The target is Plasmid stabilization protein from the Patescibacteria group.

Target sequence: MKFSFEPELFRKIQEINKKNPKLSKKIQKQLRLFSIDPKYPSLKAHKLKGGLSERWSIYIEENMRMIYYLNVDEAVFFDIGTHDEVYRRK

Starting binder: QRVTITLPVVFASFYLYVKAHPDDFTGRDKRLLRRAMERLREREGPGWMDRALEELAKSPLGPSFAADPQ

Here is the predicted structure of the unmutated complex.
Amino acid sequence: MKFSFEPELFRKIQEINKKNPKLSKKIQKQLRLFSIDPKYPSLKAHKLKGGLSERWSIYIEENMRMIYYLNVDEAVFFDIGTHDEVYRRK
Amino acid sequence: QRVTITLPVVFASFYLYVKAHPDDFTGRDKRLLRRAMERLREREGPGWMDRALEELAKSPLGPSFAADPQ
């Protein structure tokens, strides 16, 4: 699965890469698995309910998710945060 | 303005990381990567890894994906 980042998320990822190497490593591992198979079990991929558009969540760590939507043949990641934070932002 | 990461770059990065840290991955992870690379080789042809490694050095995420030893 091809993927891209919205600019705001990309900037957050760059900050995480600098300030939190352990989280950065987890994000990179999950993105590598996602690129091969977006339904890989350890991603715990699931659709978010209650939004106006279809959005998907993948697991990064116990209290951290990354959120994407599908655009034709690519996944566009646009958010990262705790479960409650990403659901609240819809 | 979206930042796109191409599949060859991600797969090349993954391959290098698995070679450097084989104990971090299950046999299933390694088989999944192998099958993905075979499919990619069919699309991109032989030599795709060398081209992808060149692009990895230029990638916006290149330092992040190459942060681990080769």
């Amino acid at each position: 699965m091809k993927f891209s980042f919205e600019p705001e998320l990309f900037r957050k990822i760059q900050e995480i890469n600098k300030k939190n190497p352990k989280l950065s490593k987890k994000i990179q591992k999950q993105l590598r698995l996602f690129s091969i198979d977006p339904k890989y079990p350890s991603l715990k991929a699931h659709k978010l309910k209650g939004g106006l558009s279809e959005r998907w969540s993948i697991y990064i760590e116990e209290n951290m998710r990354m959120i994407y939507y599908l655009n034709v043949d690519e996944a566009v990641f646009f958010d990262i945060g705790t479960h409650d934070e990403v659901y609240r932002r819809k | 303005q979206r930042v796109t990461i191409t599949l060859p770059v991600v797969f090349a990065s993954f391959y290098l990381y698995v070679k450097a840290h084989p104990d971090d991955f299950t046999g299933r992870d390694k088989r999944l990567l192998r099958r993905a690379m075979e499919r990619l080789r069919e699309r991109e042809g032989p030599g795709w890894m060398d081209r992808a490694l060149e692009e990895l050095a230029k990638s916006p995420l290149g330092p992040s994906f190459a942060a681990d030893p080769q």

Every structure and binding outcome here was computed, and nothing was measured.

The first trial combined R2S, S13Q and D24Y in the binder, and predicted affinity was lower. Originally, R2 lay against the target's V76, S13 hydrogen-bonded to target R32, and D24 formed a salt bridge with target K25. The variant could not be placed reliably on the target, and no single edit can be blamed.

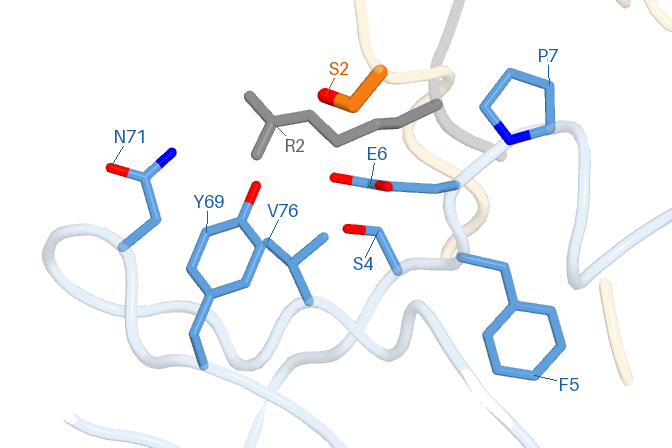
R2S near target S4, F5, E6 and V76, with the old side chain in gray, the new one in orange and target residues in blue. The close-ups each come from a single predicted structure, whose polar contacts are dashed; the description keeps to bonds found in a majority of the models.

Next came L7R, D29G and F65V, which together underperformed the start in silico. L7 had touched target M1, K2 and S35, while D29 and the backbone of F65 had hydrogen-bonded to target Y40 and R32, respectively. The new binding geometry was uncertain, though glycine has no side chain to take over the aspartate's role.

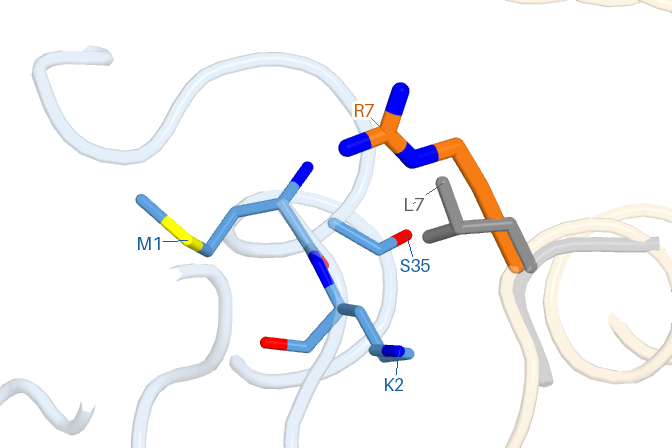
L7R beside target M1, K2 and S35.

The trio R2L, T4V and F14N was computed to be unfavorable. In the binder's opening loop, R2 had met target V76, and T4 had only grazed the target. F14, in the first helix, had rested against target R32, L33 and I36. A small polar asparagine may suit that largely greasy patch poorly, but there was no dependable pose to confirm it.

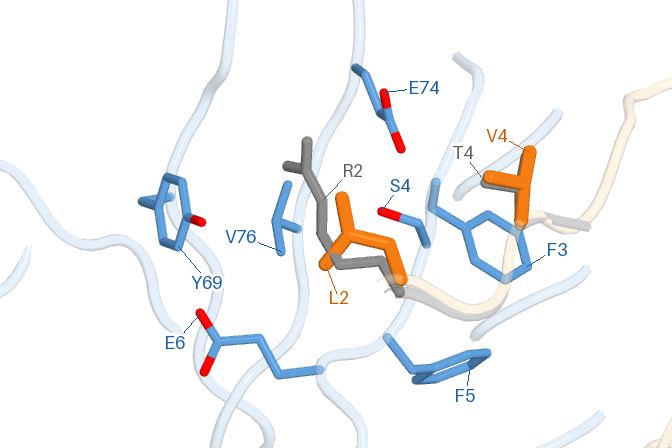
R2L and T4V with target F3, S4, E74 and V76.

Changing L32Y, P60M and F65E together was predicted to be damaging. L32 had contacted target I36 and Y40, P60 had leaned on target F10, and F65's backbone had bonded to target R32. With the variant's placement unresolved, the contacts cannot say which change mattered.

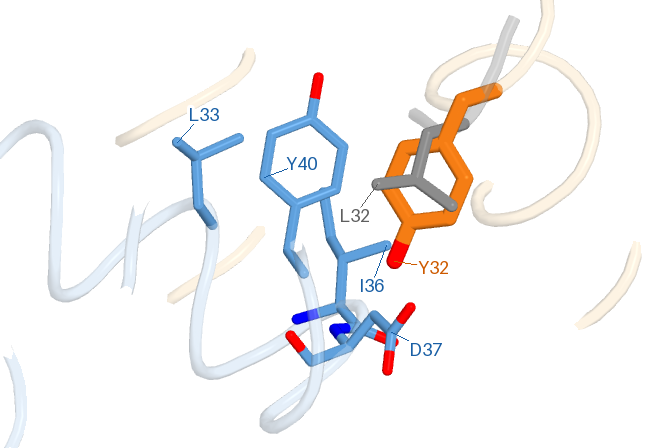
L32Y laid onto the earlier design's pose, near target L33, I36, D37 and Y40.

F14M, tried alone, gave lower predicted affinity and no trustworthy pose. Methionine is hydrophobic too, so the patch formed by target R32, L33 and I36 may need more than grease. A flat, rigid ring probably covers it better than a flexible chain.

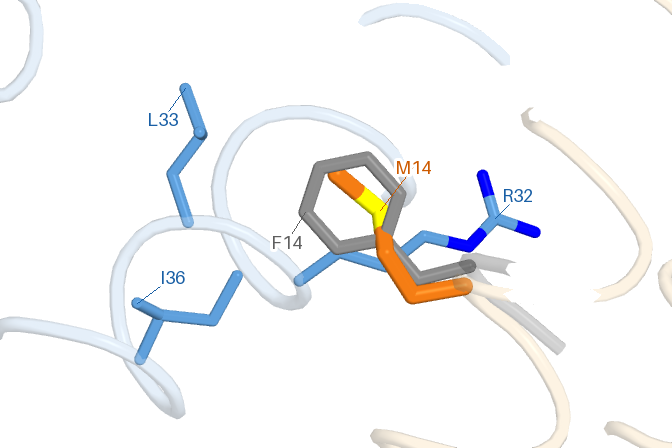
F14M facing target R32, L33 and I36.

A variant carrying I5L, F11W and L61F underperformed in silico, leaving the start as the running best. I5 had paired its backbone with target F3, F11 had sat against target S35 and I36, and L61 had touched target F5 and F10. All three stayed hydrophobic, which suggests a problem of size or shape, although the modelled complex was too uncertain to locate it.

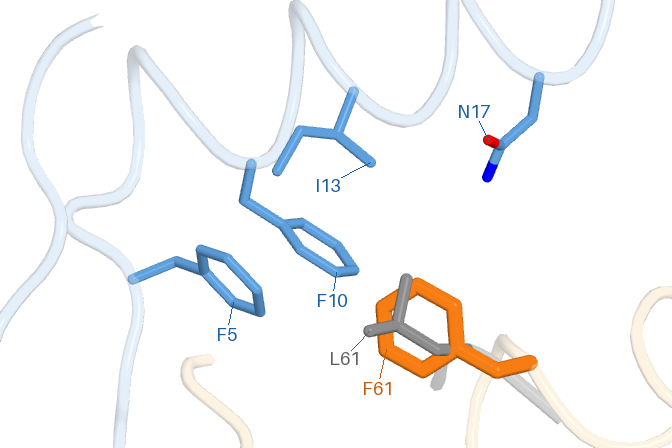
L61F laid onto the earlier design's pose, near target F5, F10, I13 and N17.

With F11V, predicted affinity was far higher, and this became the running best. Where phenylalanine had touched both S35 and I36 of the target, valine touched only I36. Elsewhere, binder R2 and T4 gained hydrogen bonds to target S4 and E74, while Y17 lost its bond to target K25 and binder L33 lost contact with target I36. The ring may have been too bulky for this spot on the first helix, with valine letting the binder settle more comfortably.

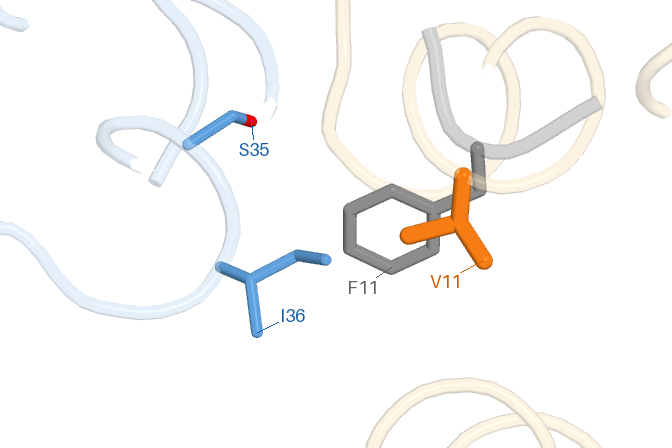
F11V next to target S35 and I36.

I5F was computed to be favorable and was carried forward. This loop position kept its backbone hydrogen bond and its contact with target F3, and the new ring also reached target F5. Nestling against both aromatic residues of that strand plausibly outweighed the hydrogen bonds lost between binder V3 and target F5, and between binder T4 and target E74.

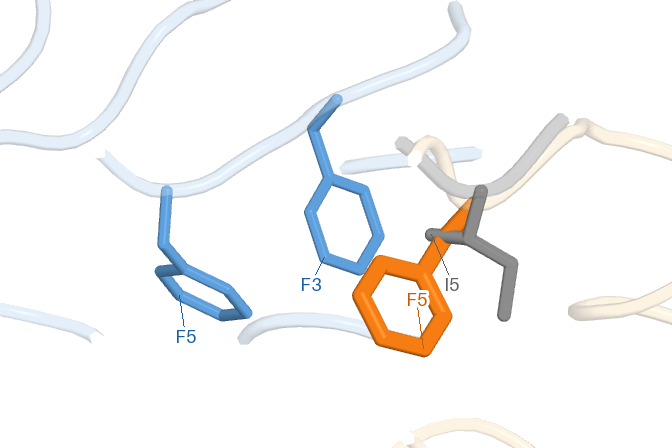
I5F alongside target F3 and F5.

The next trial brought in R2M, R28N and L61V, which outperformed the running best in silico and replaced it. M2 stayed against target F5, E6 and V76 but gave up arginine's hydrogen bond to target S4 and salt bridge to target E74. N28 only brushed target Y40, where arginine had lain against Y40 and P41, and V61 retained the contact with target F10.

Elsewhere, binder T4 regained its bond to target E74, P63's backbone bonded to target R32, and A66 met target Q14, while S64 lost a backbone bond to target Q28. This trial alone cannot divide the credit among the edits.

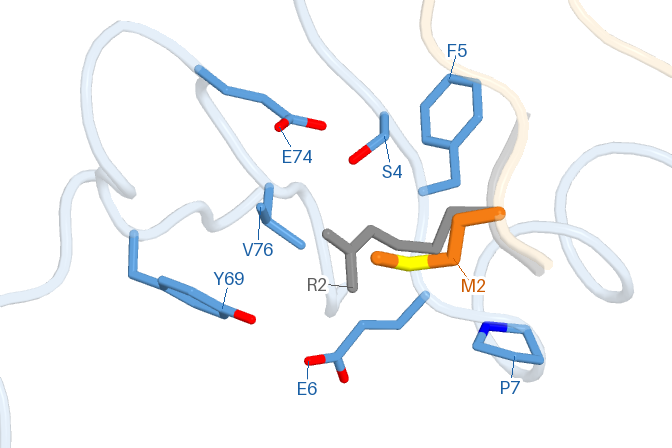
R2M among target S4, F5, E6, E74 and V76.

The reversal M2R was predicted to be tolerated, with essentially no change, so methionine stayed. Arginine recovered its bonds to target S4 and E74 to no net benefit, perhaps because water competes for such polar partners. This suggests that the previous gain came from R28N, L61V or both.

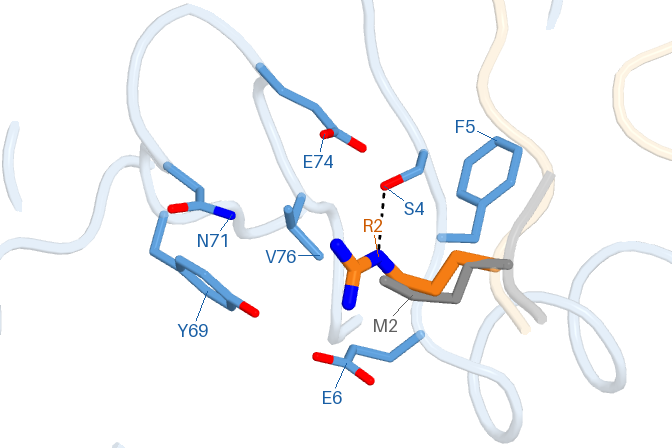
M2R among target S4, F5, E6, E74 and V76.

V10L was predicted to be severely damaging. Valine had fitted against target F3, R32 and S35, whereas leucine kept only F3 and S35. Binder Y17 and P63 also lost their contacts with target R32, and L7 lost target I36, although binder V3 and S64 gained contacts elsewhere. The likely reading is that this site is tight, and one extra carbon shifts the binder against the target helix.

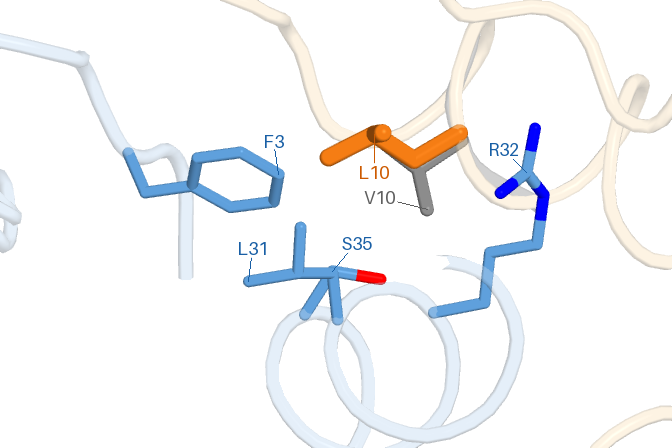
V10L surrounded by target F3, L31, R32 and S35.

Predicted affinity was lower with L32A. From the binder's second helix, leucine had spanned target I36 and Y40, but alanine reached only Y40, and binder V11 lost touch with target I36 as well. A salt bridge gained between binder D24 and target K25 apparently did not make up for the thinner hydrophobic cover.

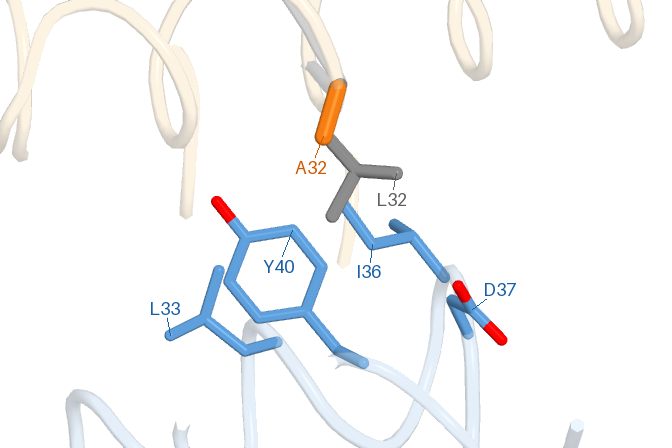
L32A near target L33, I36, D37 and Y40.

Y17A was predicted to be advantageous and joined the running best. Tyrosine had lain against target R32, which alanine hardly reached, and no new contacts appeared. The contacts alone do not explain the gain, though a large ring may be awkward to accommodate here.

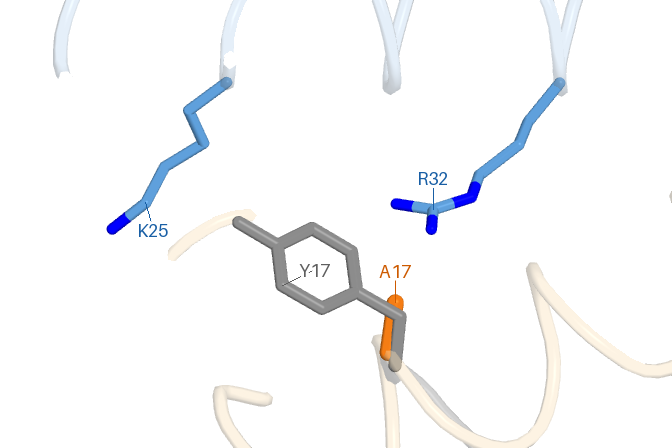
Y17A with target K25 and R32.

The charge reversal D29R was computed to be strongly unfavorable. Aspartate had formed a salt bridge with target K29 and hydrogen bonds with target Y40. Arginine still touched target L33, but lost those bonds and put a positive charge beside the lysine. The disruption seemed to spread, as binder S13, F14 and D24 lost contacts with target R32, L33 and K29, respectively.

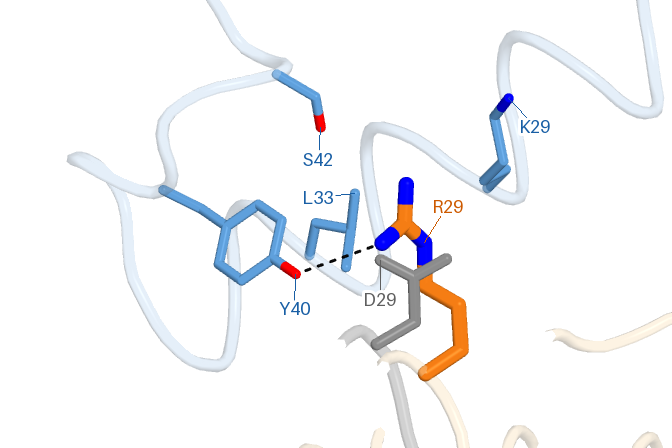
D29R near target K29, L33, Y40 and S42.

A17F underperformed the running best in silico. The ring touched target K25, Q28, K29 and R32, much more than alanine had, while binder F65 lost its contact with target Q28. Both aromatics tried at position 17 thus fared worse than alanine, suggesting that bulk here crowds the interface even as it adds contacts.

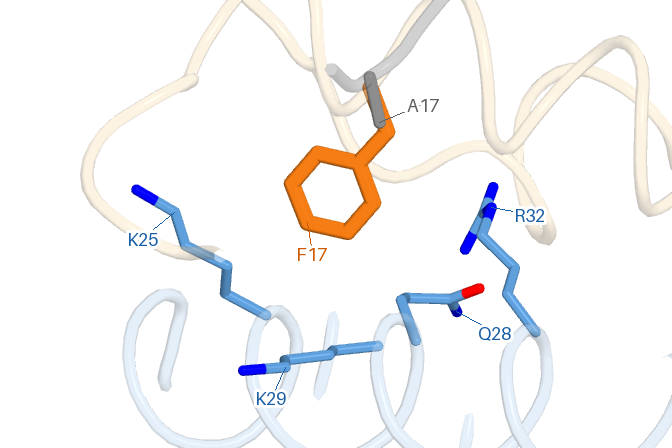
A17F facing target K25, Q28, K29 and R32.

A36G was computed to be neutral and was not kept. Glycine gave up most of alanine's contact with target I36, while binder R39 gained a hydrogen bond to that residue's backbone. The two effects may have roughly cancelled.

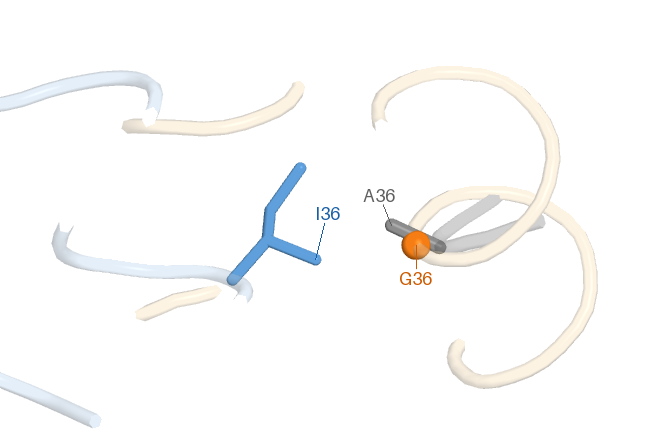
A36G beside target I36.

The best design overall carried R2M, I5F, F11V, Y17A, R28N and L61V, and its predicted affinity was far higher than the start's, with a confidently modelled interface.

Final binder: QMVTFTLPVVVASFYLAVKAHPDDFTGNDKRLLRRAMERLREREGPGWMDRALEELAKSPVGPSFAADPQ

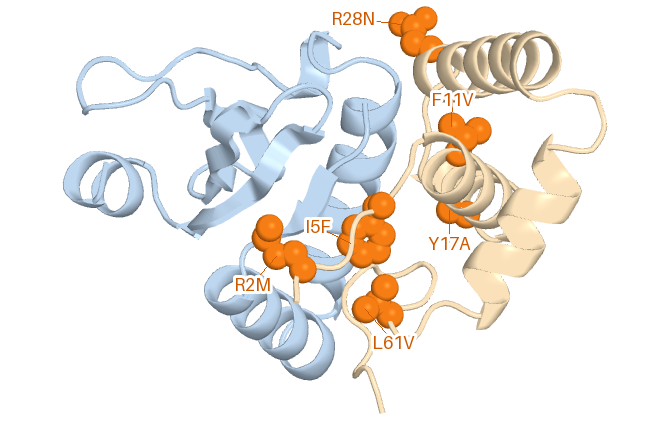
The whole final complex, with the target in pale blue, the binder in pale orange and side chains that differ from the start as orange spheres.

For this target, the predictions favor a binder that pairs with the strand holding target F3 and F5 while covering the helical face around target R32, L33 and I36. At the strand, binder position 5 supplies a backbone hydrogen bond and does better with phenylalanine than isoleucine. Against the helix, the favored binder residues are compact valines at 10 and 11, an aromatic ring at 14, a small alanine at 17 and a leucine at 32. Binder F65 bridges the two surfaces in the model, though it was never edited alone.

Among polar contacts, the predictions most clearly favor aspartate at binder position 29, facing target K29 and Y40. Binder S13 and D24 add bonds to target R32 and K25, while positions 2 and 36 allow some latitude. The changes to avoid in the binder are extra bulk at 10, 11 or 17, loss of the ring at 14, trimming the leucine at 32, and a positive charge at 29.